The surface this nanobody covers is the face of a set of strands in a bacterial transposase IS200-like domain-containing protein, where histidines lie among hydrophobic side chains. Every structure and outcome here is a computed prediction, with no affinity measurement behind it.

Target sequence: MARPLRIQHEGAFYHVTSRGNERKRIFFSKADYDRFKTYLEEAREKYAYRLHCYVLMPNHYHLLIETPGGNLSKVMHYINGSYTNYINRRKGRTGHLFQYPWGQPLT

Starting nanobody: QVQLVESGGGLVRTGGSLRLSCAASGSISSLYLFKWYRQAPGLQREWIATITFNNKIPYASSVEGRFTGSRENEETVYLYLNNLEPEDTAVYYCEVTDLVRDESYWGQGTQVTVSS

The two are predicted to dock like this:
Amino acid sequence: MARPLRIQHEGAFYHVTSRGNERKRIFFSKADYDRFKTYLEEAREKYAYRLHCYVLMPNHYHLLIETPGGNLSKVMHYINGSYTNYINRRKGRTGHLFQYPWGQPLT
Amino acid sequence: QVQLVESGGGLVRTGGSLRLSCAASGSISSLYLFKWYRQAPGLQREWIATITFNNKIPYASSVEGRFTGSRENEETVYLYLNNLEPEDTAVYYCEVTDLVRDESYWGQGTQVTVSS
């Protein structure tokens, strides 16, 4: 079995956006930003992506991200899922924090 | 309320070159991410390049090595089209995303026609 998609996707570049439902806040304190950055690093170790740039705003974020390809959906589910669980526990919430689907203007 | 103006399109022979430009104008500066797209007749709009904030500009494979993007300043970017082929005939669009406000805007496009 050949793995040409890994080679084709080594340089795959994406602009990803995620936003809170109804543009509600997703970051409420410095601790929340820091916890999100931890999940970025965990996802990087799991999925071997390269992060070129990020912008974190109170109600949305952007990533400029390069992945091996085929795994962007897994990366995003990890990051958004982990952070949603953290916020839900911290704030006594249930349900989805982020508007679905996350935006992928590139490709 | 960002307005985009693409320019530089035209008719050119196979092997020729063009420079497209995209200029954003608006009342408030922000952090802008520019992208180039094109749409050939009967096809879906195709991403071409993302004008990043460094020298590592990703390109679609169909144009890599022939097209070069660059940023002149925070509100103006270029796309250099070299060694053009008839398959490059399309309306070329830029998109800008205001990363601070999470808003995107499209230009009206500029026609590029490559003759044999």
């Amino acid at each position: 079995m050949a793995r040409p998609l890994r080679i084709q996707h080594e340089g795959a570049f994406y602009h990803v956006t995620s936003r809170g439902n109804e543009r509600k806040r997703i970051f409420f304190s410095k601790a929340d930003y820091d916890r999100f950055k931890t999940y970025l690093e965990e996802a990087r170790e799991k999925y071997a992506y390269r992060l070129h740039c990020y912008v974190l705003m109170p109600n949305h974020y952007h990533l400029l991200i390069e992945t091996p390809g085929g795994n962007l959906s897994k990366v995003m589910h990890y990051i958004n899922g982990s952070y949603t669980n953290y916020i839900n526990r911290r704030k006594g919430r249930t349900g989805h924090l982020f508007q679905y689907p996350w935006g992928q203007p590139l490709t | 309320q960002v307005q985009l103006v693409e320019s530089g399109g035209g008719l050119v022979r196979t092997g020729g070159s063009l420079r497209l430009s995209c200029a954003a104008s608006g009342s408030i500066s922000s952090l802008y991410l520019f992208k180039w797209y094109r749409q050939a007749p009967g096809l879906q709009r195709e991403w071409i390049a993302t004008i990043t904030f460094n020298n590592k500009i990703p390109y679609a494979s169909s144009v890599e090595g022939r097209f070069t993007g660059s940023r002149e300043n925070e509100e103006t970017v270029y796309l250099y089209l070299n060694n053009l082929e008839p398959e490059d005939t399309a309306v070329y669009y830029c998109e800008v995303t205001d990363l601070v406000r999470d808003e995107s805007y499209w230009g009206q496009g500029t026609q590029v026609t490559v003759s044999s």

Residues are numbered sequentially along each chain, not by an antibody scheme. Substitutions are always in the binder, and each design is compared with the parent sequence, the best one up to that point.

What happens when Thr97Glu + Leu99Arg is made in CDR3?

Result: The pair is predicted to be severely damaging. In the parent, Thr97 rests against the target's His15, while Leu99 lies on target Val55 and His62 and hydrogen-bonds through its backbone to His60 and His62. The new design has no reliable binding pose. Burying charges at these close contacts is probably costly, though the two effects cannot be separated.

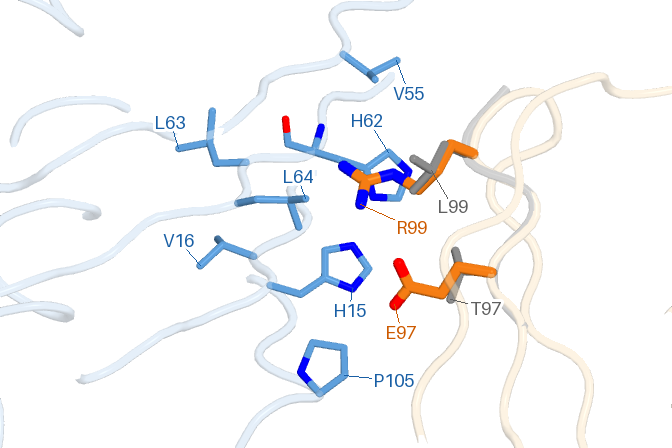
Thr97Glu + Leu99Arg is overlaid on the parent pose near target His15, Val55 and His62, with old side chains gray, new ones orange and target residues blue. Dashes in these pictures mark polar contacts in a single prediction; the text counts only contacts that most of the models share.

How does Lys56Tyr, in CDR2, fare?

Result: This substitution is predicted to be very damaging. Lys56 sits near the target's Arg50, so removing its positive charge might seem helpful, yet the tyrosine design cannot be placed with confidence. A bulky ring may fit poorly here, but the contacts do not settle the cause.

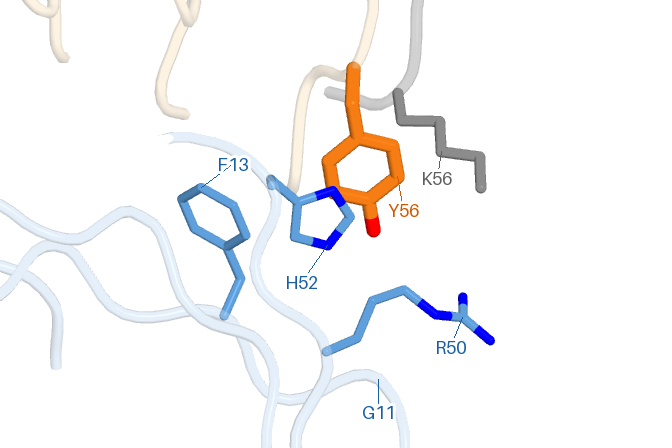
Lys56Tyr is overlaid on the parent pose beside target Phe13, Arg50 and His52.

What does Leu99Ser do in CDR3?

Result: It is predicted to be highly damaging, and no dependable pose emerges. Serine has the same backbone groups as leucine but cannot cover the target's Val55 and His62. This suggests that the leucine side chain holds the loop where its backbone can form hydrogen bonds.

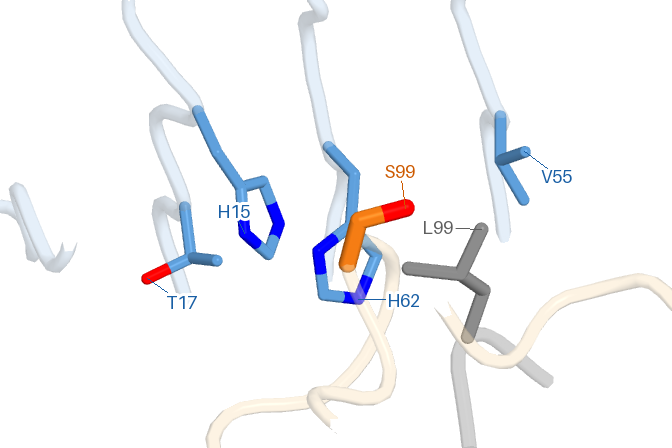
Leu99Ser is overlaid on the parent pose near target His15, Val55 and His62.

What follows from Pro58Met + Val100Ile, in CDR2 and CDR3?

Result: Together they are predicted to be advantageous, and this design becomes the parent sequence. Pro58 touched the target's Phe13, whereas Met58 reaches Leu64. Val100 only grazed target Met57 and His60, whereas Ile100 settles against Met57 and makes a backbone hydrogen bond to His60.

The pose also shifts: binder Leu31 meets target Val55, binder Trp47 meets target Phe13, and binder Leu33 leaves target Leu64. Larger hydrophobic side chains plausibly fill the interface better, but neither substitution can be credited alone.

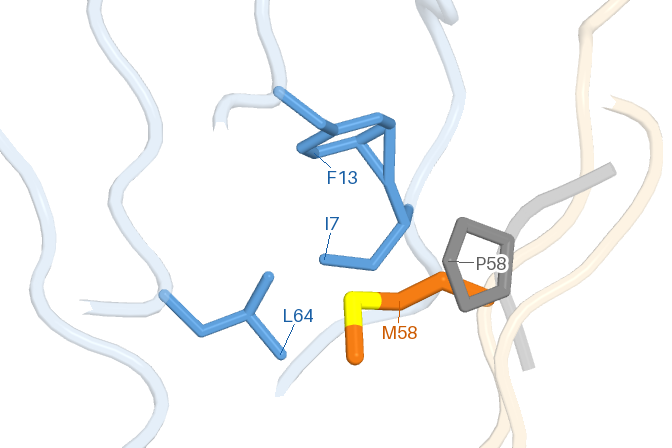
Pro58Met is shown with target Ile7, Phe13 and Leu64.

What is the effect of Leu31Lys in CDR1?

Result: The substitution is predicted to be strongly advantageous and is carried forward. Like leucine, lysine lies against the target's Val55, presumably using the hydrocarbon part of its side chain. Elsewhere, binder Asn54 gains a hydrogen bond to the backbone of target His52. These modest changes do not fully explain so large a gain.

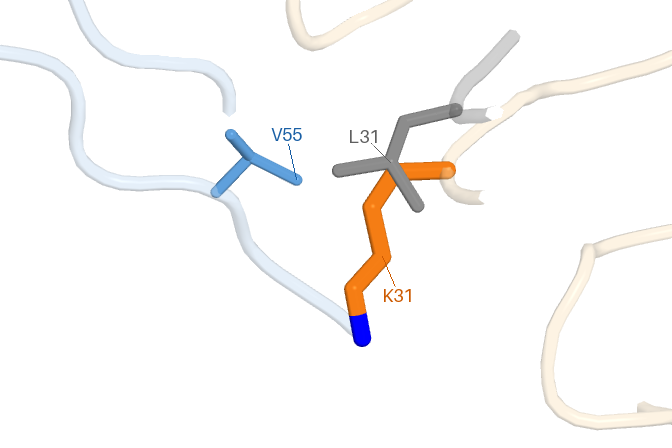
Leu31Lys is shown beside target Val55.

How does Thr97Ser, in CDR3, compare with the new parent?

Result: It is predicted to be tolerated, with essentially no change, so the parent keeps Thr97. Without threonine's methyl group, serine only brushes the target's His15. Meanwhile binder Phe53 gains contact with target Val55, and binder Lys56 hydrogen-bonds to the backbone of target His52, which may offset the loss.

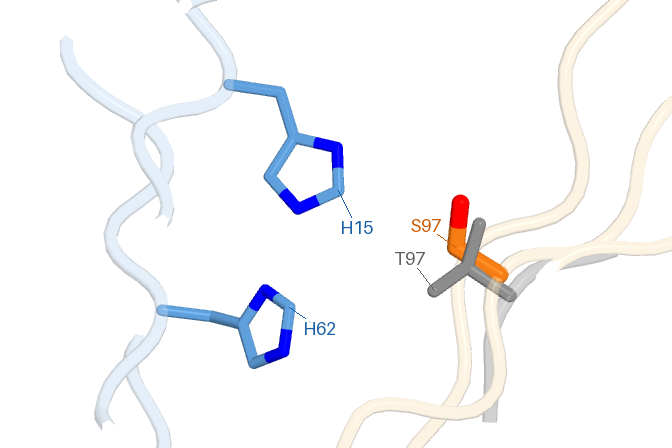
Thr97Ser is shown with target His15 and His62.

What comes of Leu33Asn + Leu99Gln, in CDR1 and CDR3?

Result: This combination is predicted to be severely damaging. Leu33 had covered the target's His15, and Leu99 its Val55 and His62. With polar amides in their place, the modelled binding arrangement becomes uncertain. Loss of hydrophobic packing is a likely cause, though the share due to position 33 is unknown.

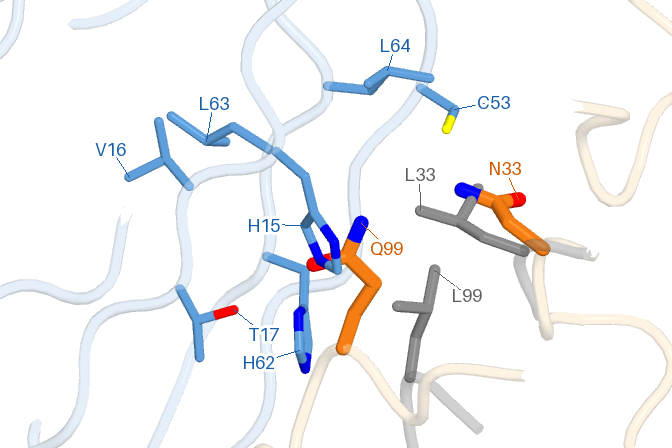
Leu33Asn + Leu99Gln is overlaid on the parent pose near target His15, His62 and Leu64.

How does CDR2 respond to Thr50Asn + Asn54Pro?

Result: The change is predicted to be very damaging. In the parent, Thr50 hydrogen-bonds to the target's Glu10, and Asn54 to the backbone of target His52. No trustworthy pose remains after substitution. Proline cannot donate a hydrogen bond and may distort the loop, while asparagine may fit poorly at position 50. Either could be responsible.

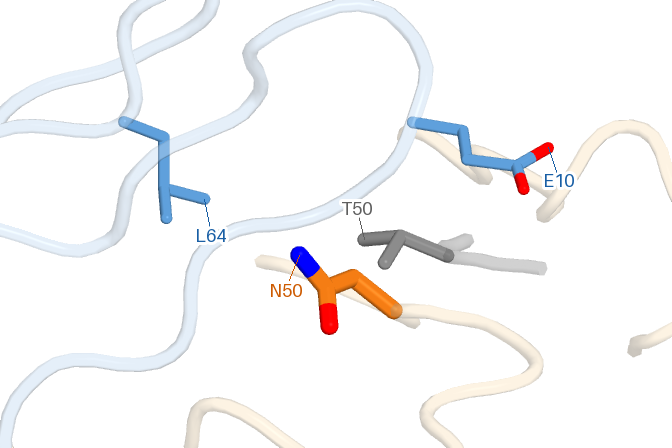
Thr50Asn is shown with target Glu10 and Leu64.

What happens with Leu99Ser + Ile100Arg in CDR3?

Result: These substitutions are predicted to be highly damaging, leaving no convincing pose. They replace the hydrophobic side chains that meet the target's Val55, His62 and Met57, on residues whose backbones both bond to target His60. Leu99Ser alone had the same effect in an earlier parent, so little can be concluded about the arginine.

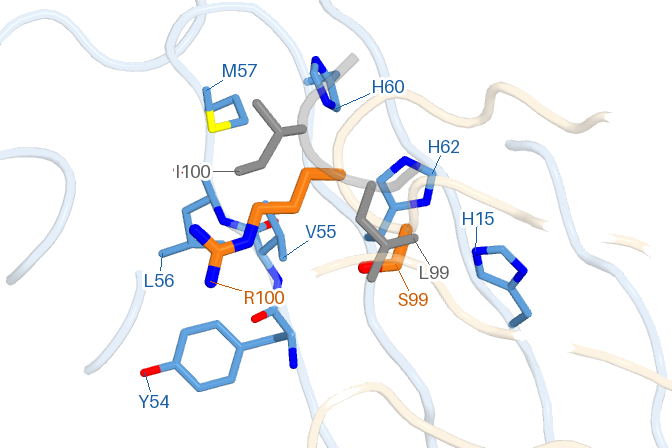
Leu99Ser + Ile100Arg is overlaid on the parent pose near target Val55, Met57, His60 and His62.

What does Ile100Asp do in the same loop?

Result: Aspartate here is predicted to be strongly damaging. It still touches the target's Met57, but the backbone hydrogen bond to target His60 disappears. A carboxylate is a poor partner for methionine, and the cost of drawing it out of water probably adds to the penalty.

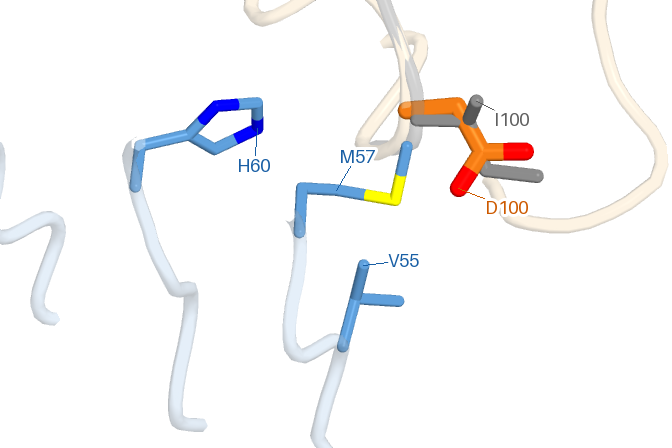
Ile100Asp is shown with target Val55, Met57 and His60.

How does Leu99His, also in CDR3, perform?

Result: Leu99His is predicted to be severely damaging. Where leucine fitted against the target's Val55 and His62, histidine gives no well-defined complex. Its flat, polar ring seems unable to stand in for a branched hydrocarbon, despite having comparable bulk.

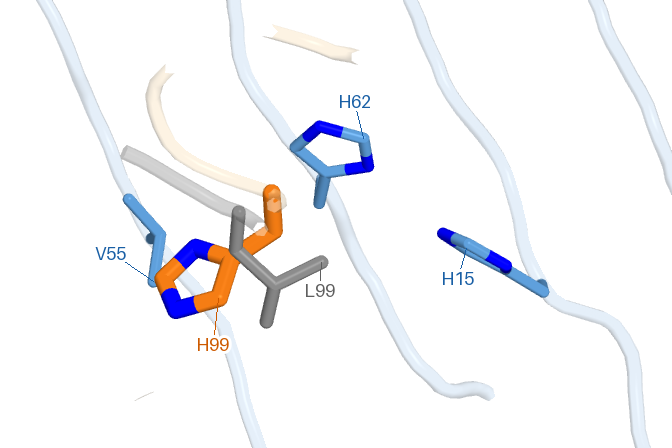
Leu99His is overlaid on the parent pose near target His15, Val55 and His62.

What is the outcome of Ile100Leu in CDR3?

Result: This swap is predicted to be damaging, though less so than aspartate. Leucine keeps the contact with the target's Met57 but loses the backbone hydrogen bond to target His60. Isoleucine branches next to the backbone and reaches farther than the original valine, a combination that may position the loop best.

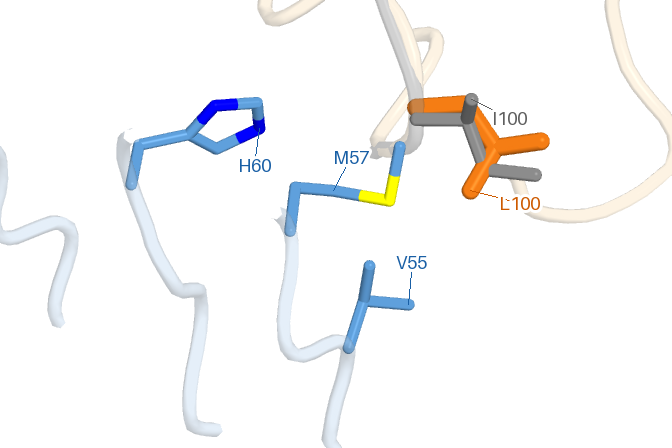
Ile100Leu is shown with target Val55, Met57 and His60.

What does Thr50Val bring to CDR2?

Result: Valine is predicted to be advantageous and joins the parent sequence. Threonine's hydrogen bond to the target's Glu10 gives way to packing against target Leu64 and Leu106, and binder Phe53 gains contact with target Val55. Valine has nearly the same shape as threonine, with a methyl replacing the hydroxyl. Hydrophobic contact therefore appears to be worth more here than the hydrogen bond.

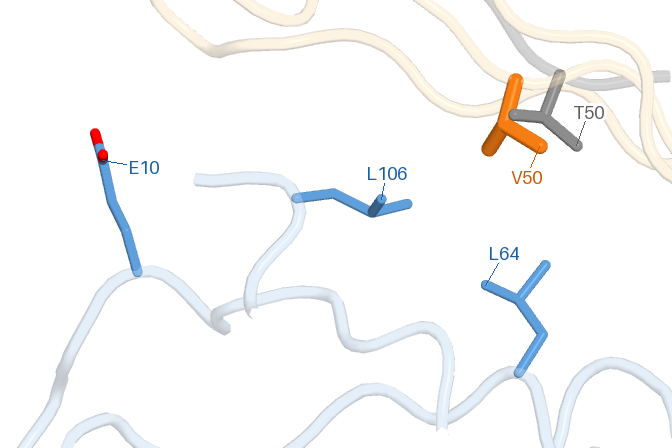
Thr50Val is shown with target Glu10, Leu64 and Leu106.

How does Leu33Ser + Asn54His, in CDR1 and CDR2, turn out?

Result: The double substitution is predicted to be very damaging, and the binder's placement becomes unreliable. Serine probably covers the target's His15 less well than Leu33 did, and histidine may not reproduce the bond from Asn54 to the backbone of target His52. Neither substitution is tested separately.

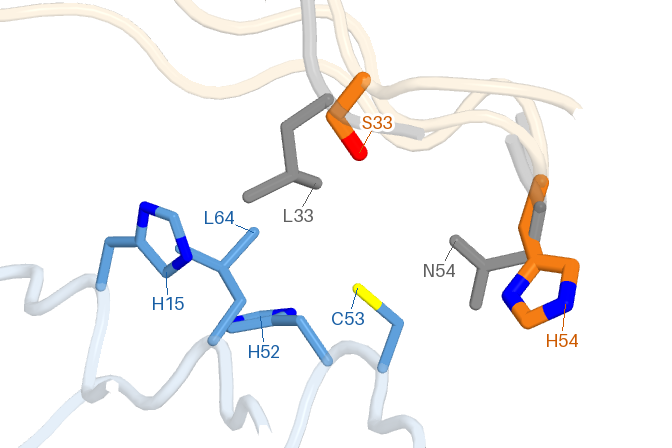
Leu33Ser + Asn54His is overlaid on the parent pose near target His15, His52, Cys53 and Leu64.

What is the effect of Lys35Gln in CDR1?

Result: It is predicted to be damaging. Lys35 hydrogen-bonds to the target's His15 and lies against both His15 and Leu106. Glutamine loses the bond and makes only glancing contact with either residue. Although it can form hydrogen bonds, it is shorter and may lack the necessary reach.

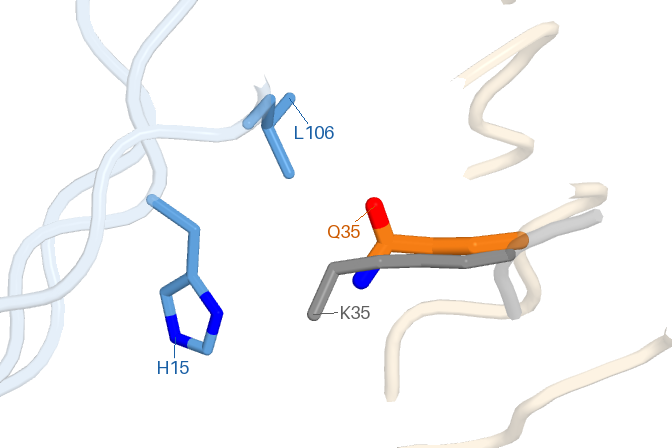
Lys35Gln is shown with target His15 and Leu106.

How does Leu99Ile fare in CDR3?

Result: Isoleucine at this position is predicted to be strongly damaging. It retains leucine's contacts with the target's Val55 and His62, along with the backbone bond to target His60. However, neighboring binder Ile100 loses its own backbone bond to His60, while binder Lys56 gains one to the backbone of target His52. Moving the branch point may disturb the loop, although the contacts only partly explain the size of the drop.

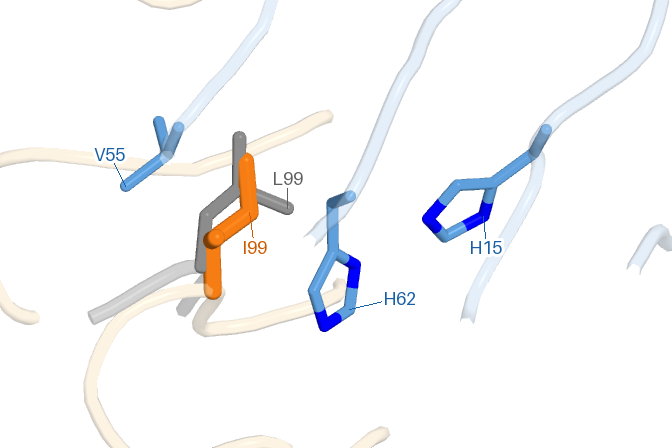
Leu99Ile is shown with target His15, Val55 and His62.

What does Lys35His do in CDR1?

Result: The substitution is predicted to be damaging. Histidine keeps the contact with the target's Leu106 but loses both the packing and the hydrogen bond with target His15. As with glutamine, the shorter side chain seems unable to engage both target residues as lysine does.

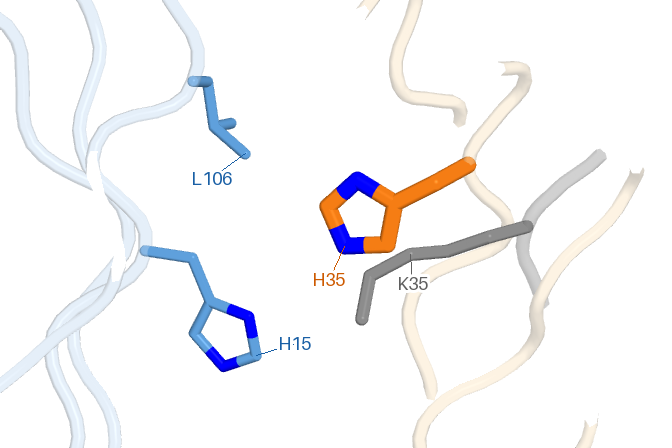
Lys35His is shown with target His15 and Leu106.

The best design overall carries Leu31Lys + Thr50Val + Pro58Met + Val100Ile. It is predicted to be far better than the starting nanobody, and its interface is modelled with confidence.

Final sequence: QVQLVESGGGLVRTGGSLRLSCAASGSISSKYLFKWYRQAPGLQREWIAVITFNNKIMYASSVEGRFTGSRENEETVYLYLNNLEPEDTAVYYCEVTDLIRDESYWGQGTQVTVSS

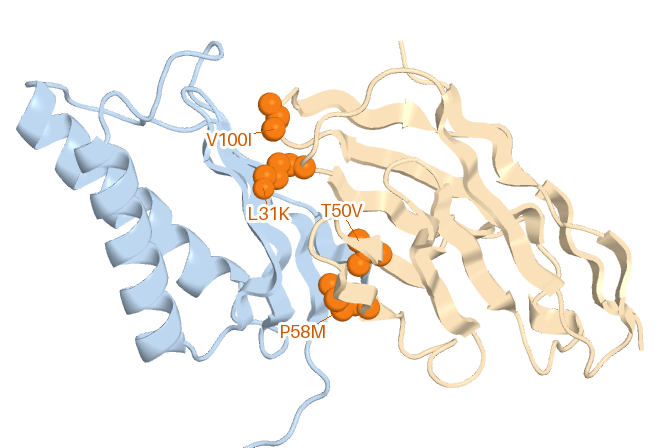
The whole final complex is shown with the target pale blue, the binder pale orange and the side chains that differ from the start as orange spheres.

For this target, the predictions favor a precisely shaped hydrophobic pair in CDR3: Leu99 against target Val55 and His62, and Ile100 against target Met57, both with backbone hydrogen bonds to target His60. Nearby, binder Asp102 forms salt bridges with target Arg19 and Arg23, though its importance is untested.

Around the target's His15, they favor the long, hydrogen-bonding Lys35, flanked by binder Leu33 and either threonine or serine at position 97. The patch formed by target Phe13, Leu64 and Leu106 suits hydrophobic partners, supplied by binder Trp47, Val50 and Met58. Lysine is preferred to leucine at binder position 31, beside target Val55, and binder Asn54 and Lys56 remain next to target His52.

The predictions argue against polar or charged residues at binder positions 99 and 100, and even against exchanging leucine and isoleucine there. They also disfavor glutamine or histidine at 35 and tyrosine at 56. Substitutions at 33 and 54 appear only in pairs predicted to be damaging, so keeping those residues is a precaution rather than an established requirement.